# Fitting a nanobody to a Mesorhizobium protein, side chain by side chain

How can a binder cover a surface that mixes small alanines, bulky hydrophobic groups and charged side chains? Nonpolar patches call for a close fit that excludes water, while polar groups need either a partner or continued access to solvent. That is the problem posed by this site on a hydantoinase B/oxoprolinase domain-containing protein from an unclassified Mesorhizobium.

The target sequence, possibly one domain of the protein: MPGVPDEVIRACHDAIESAAAPFGATRVRVSSAGLVRQLSRDTISAPVEVSIDYVRQGSVETRQAPIKCELNATGSVIGLT

The starting nanobody (VHH): QVQLQESGGGLVQPGGSLRLSCAASGRTSRSDIKSWFRQAPGKEREFVAVAFSSGALTFYADSVQGRFTVSRDDAKNTVYLQMNSLKPEDTAVYYCAILKFDSRGKLYMYWGQGTQVTVSA

Here is the predicted structure of the unmutated complex.
Amino acid sequence: MPGVPDEVIRACHDAIESAAAPFGATRVRVSSAGLVRQLSRDTISAPVEVSIDYVRQGSVETRQAPIKCELNATGSVIGLT
Amino acid sequence: QVQLQESGGGLVQPGGSLRLSCAASGRTSRSDIKSWFRQAPGKEREFVAVAFSSGALTFYADSVQGRFTVSRDDAKNTVYLQMNSLKPEDTAVYYCAILKFDSRGKLYMYWGQGTQVTVSA
Repeated sequence: MPGVPDEVIRACHDAIESAAAPFGATRVRVSSAGLVRQLSRDTISAPVEVSIDYVRQGSVETRQAPIKCELNATGSVIGLT
Repeated sequence: QVQLQESGGGLVQPGGSLRLSCAASGRTSRSDIKSWFRQAPGKEREFVAVAFSSGALTFYADSVQGRFTVSRDDAKNTVYLQMNSLKPEDTAVYYCAILKFDSRGKLYMYWGQGTQVTVSA
């Protein structure tokens, strides 16, 4: 089945983890949610399902959402929509 | 390159409500991560609420969970914080913050000037 390549998943995971760190996230999980789309010559959009754990004083809360991870030609994440 | 201006702060009684707004100008995008922080006197600035994307992914600090709601209107370049059931310990300067990736994938945080919220009888 078509999906987001593992290296793109890792890039998206690392970017989301970095972006969520100031907000108290403790664990980020990212999985493919469909096919990569070419947005321009230099930009792709990777649909992912994101799960973020937030552990606060004896409880674990998990938030899940679909996010589109946008990457430049070198494979760096430049946007989360 | 991004300028943020908070509004809606003020004096309110315990149990009351306020709605904060943060207007963004400059180079803004719907991919920006929009958030609220606060700083009480003598304390470090602390996270309050964040909205990724179009608000599909939101989460909150323990101290405000269930009482505060973050939302965003990307057409107006505005992020909101609805604050209900306010307590004296919510007294602080509230700051809007936007987190952006640049074209090389580097992550930057931009801050507003702050708006004072005082919860007192």

Every structure and outcome here is a computational prediction, untested by experiment. Numbering runs sequentially along each chain and follows no antibody scheme. Residues belong to the binder unless labelled as the target's. Each trial mutates the template, the best design so far, and its mutations carry forward only if it ranks better.

## CDR1 and CDR3 along the helix and nearby loops

Trial 1. What happens when I33→V shortens a CDR1 side chain by one carbon?

Result: Predicted binding is essentially unchanged, and I33 stays. Valine rests against target F23 just as isoleucine does, so either branched hydrocarbon seems to suit that ring.

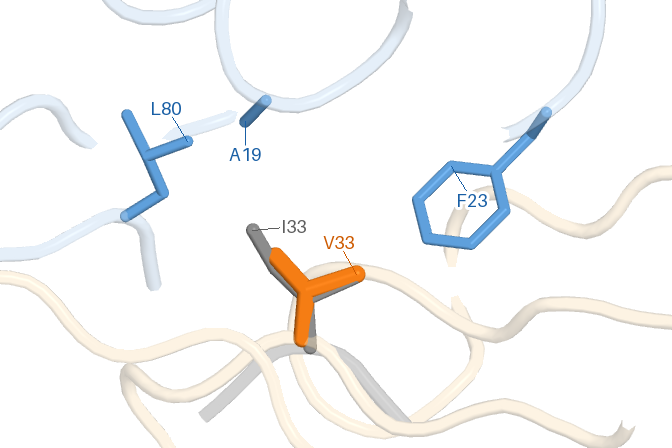
I33→V near target A19, F23 and L80, with the old side chain gray, the new one orange and target residues blue. The close-ups each come from a single predicted structure, whose polar contacts are dashed; a bond that most other predictions lack is treated as absent in the text.

Trial 2. How does CDR3 respond to L99→T with L107→M?

Result: Predicted affinity decreases. M107 keeps leucine's contacts with target S18 and A19. L99, however, lies against target A19 and F23, whereas T99 only grazes the ring. The shorter, more polar threonine is the likelier cause, though the pair does not separate the effects.

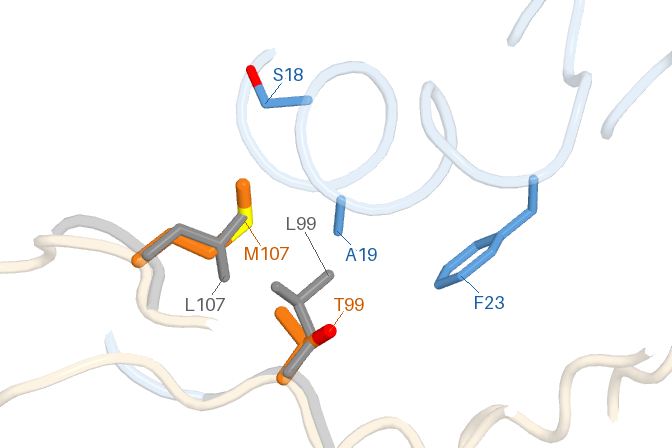
L99→T and L107→M beside target S18, A19 and F23.

Trial 3. What do S103→N and R104→Y do in the middle of CDR3?

Result: The design ranks about the same. Position 103 hydrogen-bonds to target N72 through its backbone, which asparagine supplies as readily as serine. At 104, both arginine and tyrosine merely brush target N72, S76 and I78.

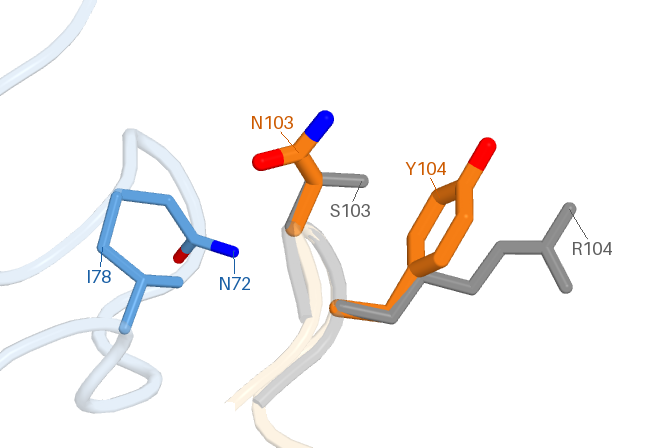
S103→N and R104→Y with target N72 and I78.

## CDR1 and CDR2 by the target's strands and chain end

Trial 4. How does an aromatic ring fare in CDR1, with S31→Y?

Result: Predicted affinity is lower. Serine fits against target G79 and L80, while tyrosine meets target T81 instead. Elsewhere, F52 loses target A19 and L57 loses target R63, although F37 gains target P22. The ring may be too bulky for serine's place, shifting the interface.

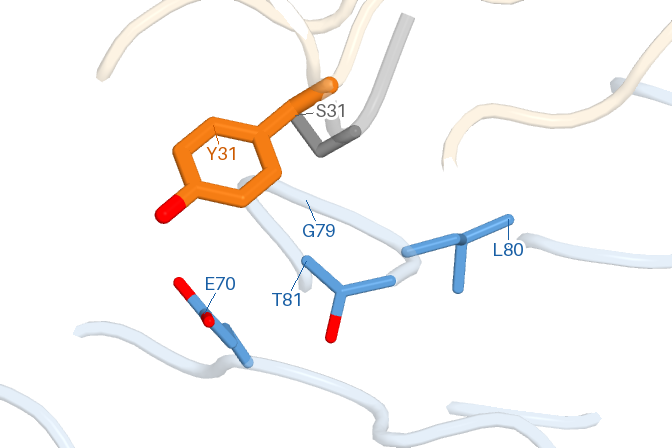
S31→Y near target G79, L80 and T81.

Trial 5. What follows from F52→L in CDR2 plus D102→M in CDR3?

Result: The design ranks far worse. F52 covers target A19, A20 and F23, but leucine only skims target A19 and I52. I33 and L99 also lose packing on the target. Position 102 is marginal with either side chain, which points toward the missing ring as the main cost.

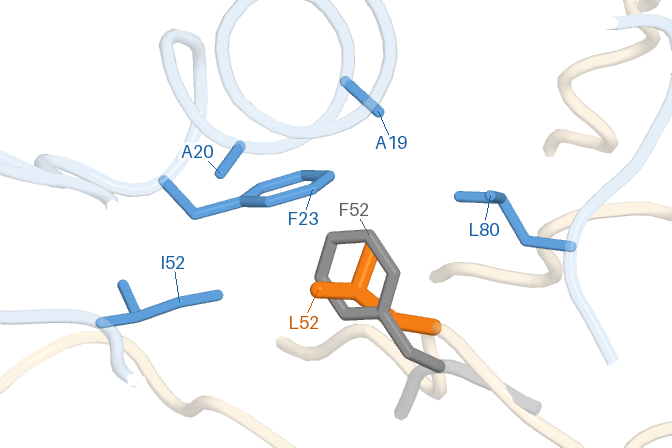
F52→L among target A19, A20, F23 and I52.

Trial 6. What if two serines grow, through S31→H in CDR1 and S53→R in CDR2?

Result: Predicted binding is reduced. Like tyrosine, H31 leaves target G79 and L80 for target T81. S53 nestles against target T81 and hydrogen-bonds to its backbone, whereas R53 bonds to the backbone of target P66. Either change could loosen the fit around the target's chain end.

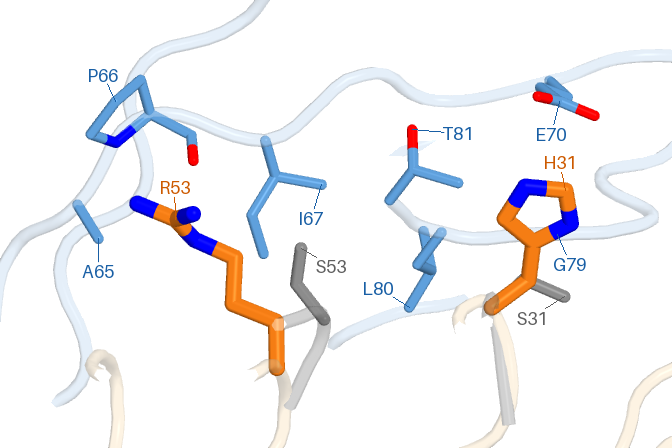
S31→H and S53→R with target P66, G79, L80 and T81.

Trial 7. How do the adjacent CDR2 mutations L57→V and T58→D fare?

Result: Predicted affinity increases, and this design becomes the template. V57 retains leucine's packing with target I52, R63 and A65 and adds a backbone hydrogen bond to target Y54. Where T58 hardly reaches target R63, D58 bonds to it through its own backbone. A negative charge may also be welcome near that arginine, although no salt bridge appears.

The neighbors rearrange too. A56 gains target A65, F59 trades target I52 for target R56, and F52 loses target A19 and F23. This trial alone cannot divide the credit between the mutations.

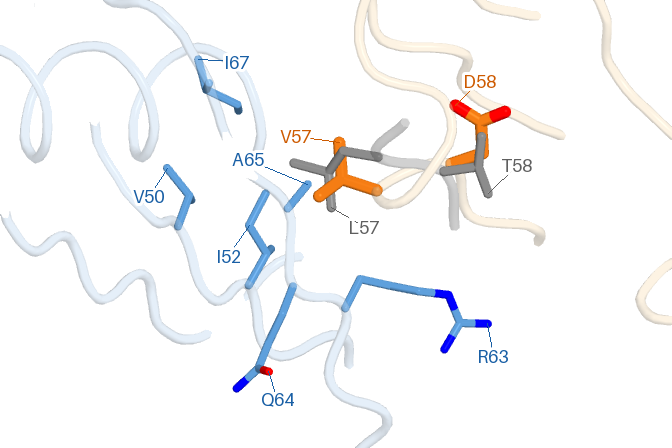
L57→V and T58→D alongside target I52, R63 and A65.

## Across the three binding loops

Trial 8. Does a positive charge in CDR3, from S103→K, make a difference?

Result: Predicted affinity stays about level, so the template keeps serine. The backbone hydrogen bond to target N72 persists, as with asparagine, suggesting that side-chain identity matters little here.

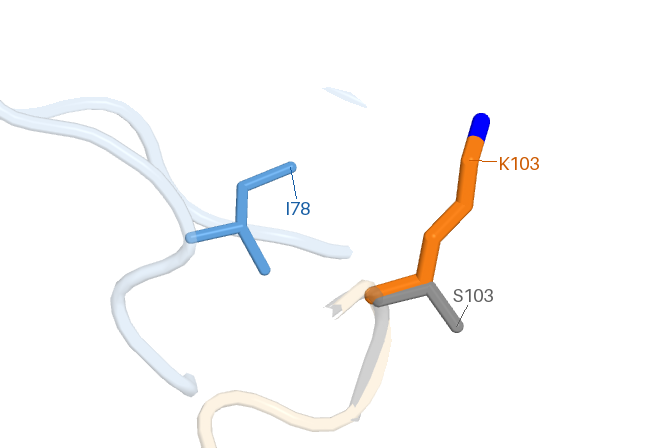
S103→K near target I78.

Trial 9. What comes of combining D58→Q in CDR2 with F101→L in CDR3?

Result: The nanobody is predicted to bind much more weakly. Q58 loses the backbone bond to target R63 and finds no lasting replacement. F101 spans target A15, V77, I78 and L80, while leucine covers target I78, G79 and L80 without reaching the helix. D62 also ends up near the like-charged target E61. Both mutations plausibly contribute.

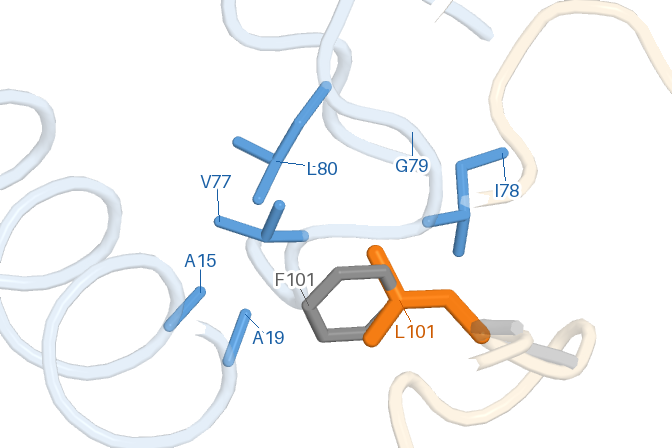
F101→L with target A15, V77, I78, G79 and L80.

Trial 10. What does exchanging a CDR2 ring for an amide, F59→Q, do?

Result: Predicted affinity is far lower. F59 lies against target Y54, R56 and E61, where a flat ring can meet both an aromatic neighbor and the carbon stems of charged side chains. Glutamine probably cannot replace that surface, but the variant cannot be placed reliably on the target, so its contacts are unknown.

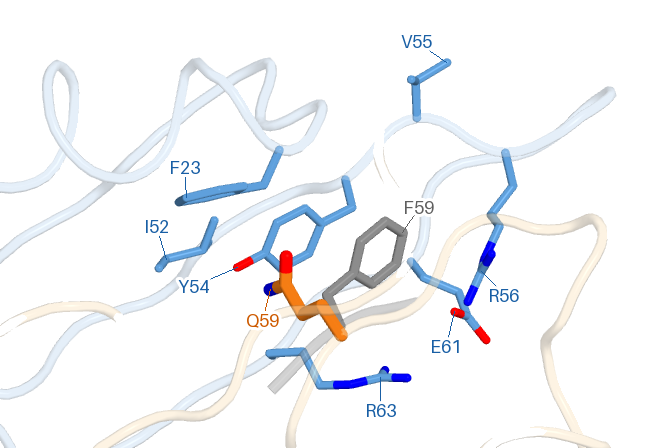
F59→Q, laid onto the template's pose, near target Y54, R56, E61 and R63.

Trial 11. How does F101→L fare when its partner is S54→T in CDR2?

Result: This pair ranks worse. T54 settles against target I67, which serine only brushes, and S31 gains a hydrogen bond to the backbone of target L80. Yet L101 again gives up target A15 and V77. The repeated loss suggests that the ring's reach matters, though F101→L is not tested alone.

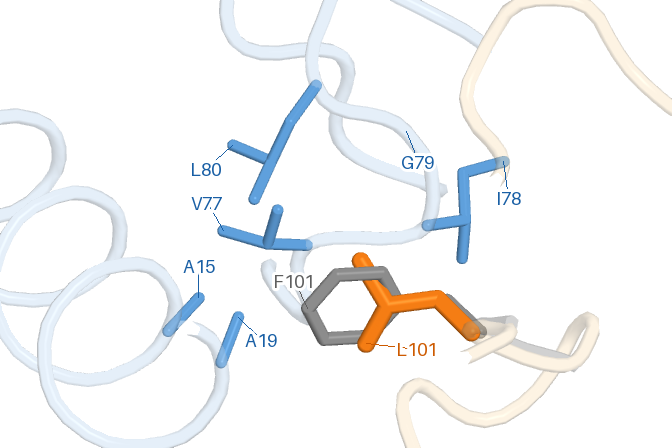
F101→L beside target A15, V77, I78 and L80.

Trial 12. What happens when S35→G removes a CDR1 side chain?

Result: Predicted affinity decreases. Serine touches target F23, whereas glycine holds no stable contact, and M109 slips off the same ring. New contacts from I33 to target A19 and F37 to target P22 apparently do not compensate. Even a small side chain may help enclose the ring, and glycine may also loosen the backbone.

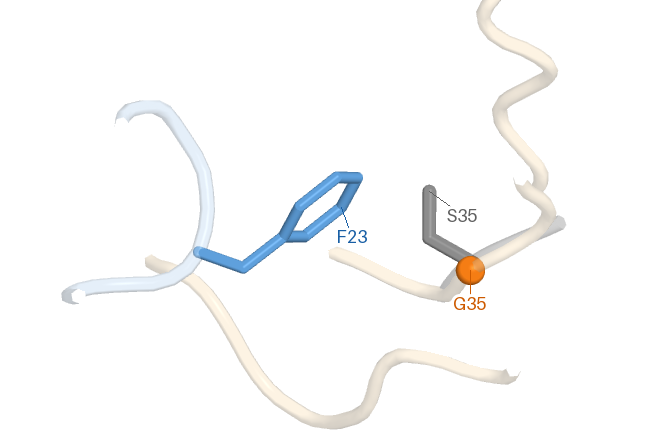
S35→G next to target F23.

## The CDR2 face and its CDR1 neighbors

Trial 13. With D58 in place, what does the reversal V57→L do?

Result: The design is predicted to bind more tightly and becomes the template. Leucine gives up valine's packing with target I52 and backbone bond to target Y54, lying instead along target R63, Q64 and A65. F52 now reaches target F23 and I52, and S31 gains target L80.

This packing seems to outweigh the losses, which include a hydrogen bond from D62 to the backbone of target Q57. It also suggests that T58→D drives the gain in trial 7.

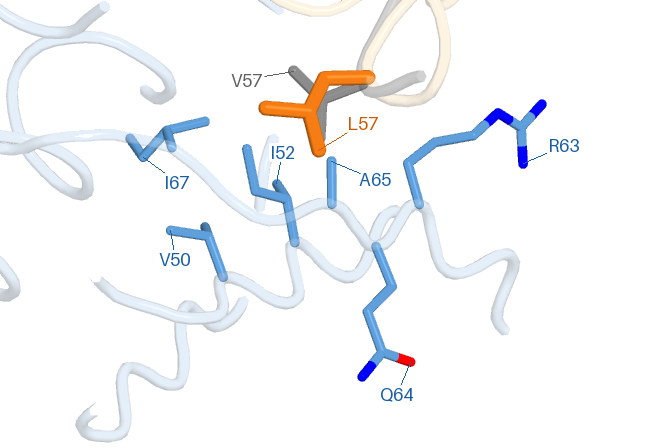
V57→L with target I52, R63, Q64 and A65.

Trial 14. How does a polar side chain serve in CDR2, with F52→Q?

Result: Predicted binding is greatly reduced. Phenylalanine bridges target A20, F23 and I52, while glutamine makes no persistent contact, and F59 loses target R63. An amide is probably a poor match for this nonpolar patch. Together with trial 5, this suggests a need for both bulk and hydrophobicity.

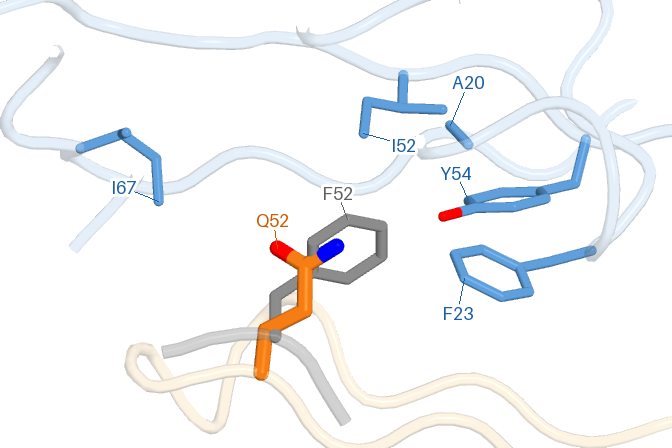
F52→Q among target A20, F23 and I52.

Trial 15. What is the effect of S31→R in CDR1 together with L57→P in CDR2?

Result: Predicted affinity decreases sharply. R31 forms a salt bridge with target E70 and meets target I78 and G79, but leaves target L80. Proline keeps only a glancing touch on target R63, abandoning leucine's strand contacts. F52 loses target A20 and I52, and S53 loses its bond to target T81. Proline's constrained backbone may distort CDR2, though a large residue at 31 is also suspect.

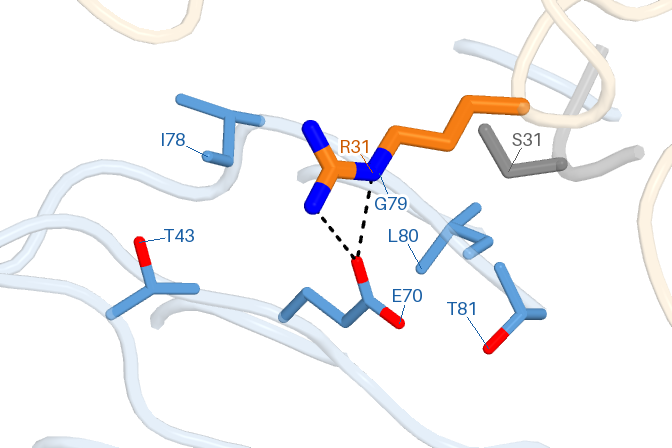
S31→R near target E70, I78, G79 and L80.

Trial 16. What happens when R30→S trims CDR1 and A56→G trims CDR2?

Result: The variant ranks worse. Arginine leans on target T81, which serine scarcely reaches. G56 gains a backbone hydrogen bond to target R63, where alanine makes only light contact. Lost packing at 30 or added flexibility at 56 could outweigh that bond, but the contacts do not settle the cause.

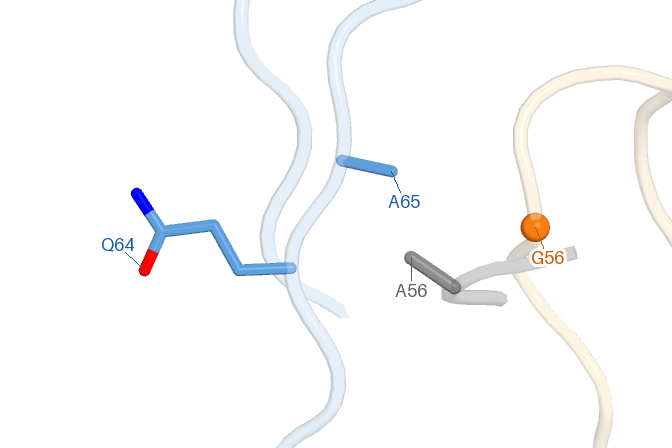
A56→G beside target Q64 and A65.

## The CDR3 face and its CDR1 neighbors

Trial 17. How does CDR3 respond to the negative charge of F101→D?

Result: Predicted affinity is much lower. In this template the ring touches target A15, I78 and L80, while aspartate only grazes target V77. The hydrogen bonds from S103 to target N72 and S53 to target T81 disappear too. A short carboxylate likely prefers water to this hydrophobic patch.

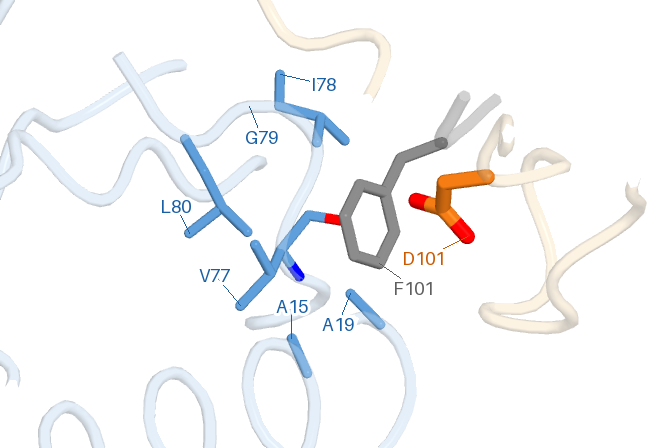
F101→D with target A15, V77, I78 and L80.

Trial 18. What does replacing two arginines do, with R30→K in CDR1 and R104→Q in CDR3?

Result: Predicted binding is about unchanged, and neither mutation is kept. Q104 remains at the fringe of target N72 and S76. K30 loses arginine's contact with target T81 at no evident cost, so that contact alone is unlikely to explain trial 16.

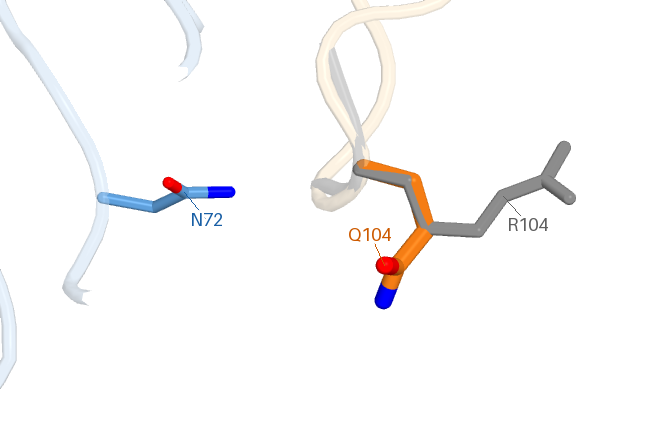
R104→Q near target N72.

Trial 19. What follows from I33→S in CDR1 with G105→Q in CDR3?

Result: The design ranks far worse. S33 still meets target F23, but offers less nonpolar surface than isoleucine or valine. Q105 loses glycine's light contacts with target N72, S76, V77 and I78, while S103 and S53 lose their hydrogen bonds to the target. Glycine may permit a loop shape that glutamine resists, but either mutation could be responsible.

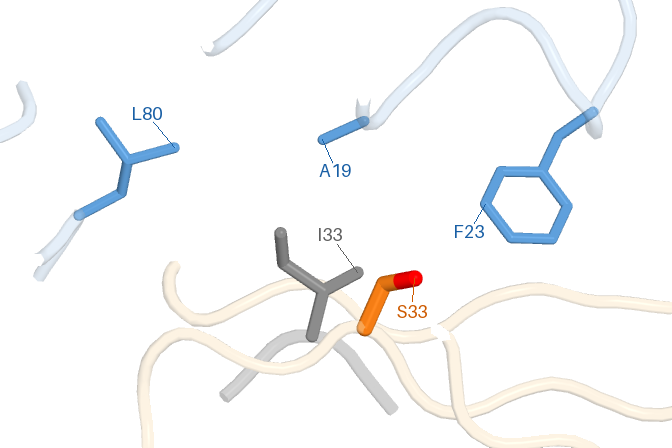
I33→S beside target A19, F23 and L80.

## The interface as a whole

The best design is the template from trial 13: QVQLQESGGGLVQPGGSLRLSCAASGRTSRSDIKSWFRQAPGKEREFVAVAFSSGALDFYADSVQGRFTVSRDDAKNTVYLQMNSLKPEDTAVYYCAILKFDSRGKLYMYWGQGTQVTVSA

It ranks far better than the start, and its interface is predicted with confidence. Because position 57 returns to leucine, T58→D is the only net mutation and accounts for the predicted gain.

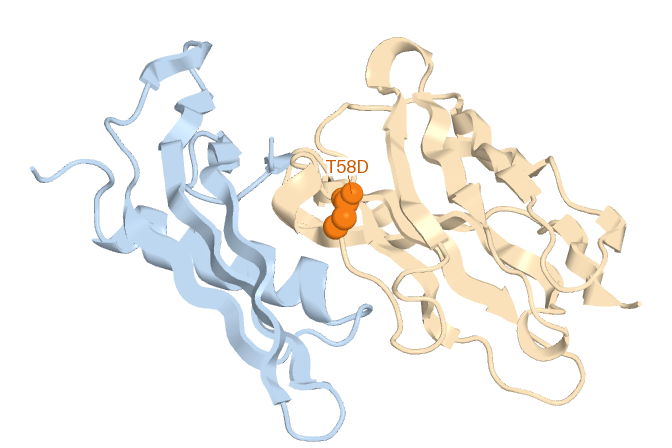
The final complex, with the target pale blue, the binder pale orange and the T58→D side chain as orange spheres.

The predictions favor a largely hydrophobic enclosure for target F23, formed by I33, S35, F37, F47, V50, F52 and L99, with valine tolerated at 33. They favor phenylalanine at 52 across target A20, F23 and I52, at 59 against target Y54, R56 and R63, and at 101 between target A15, I78 and L80. Along the strand bearing target R63, they prefer leucine at 57 and aspartate at 58. Nearby, target R56 has polar partners in the D62 salt bridge, Q65 and the Y60 backbone, though no trial tests them.

Small residues appear to suit the target's chain end, especially serine at 31 and perhaps at 53, while 103 and 104 accept varied side chains. The predictions argue against bulk at 31, glycine at 35 and polar replacements for the rings at 52, 59 and 101. Paired mutations also cast doubt on leucine at 52 or 101, proline at 57, polar residues at 33 or 99, and replacing G105. In these predictions, a new hydrogen bond or salt bridge is seldom worth disturbing the hydrophobic fit.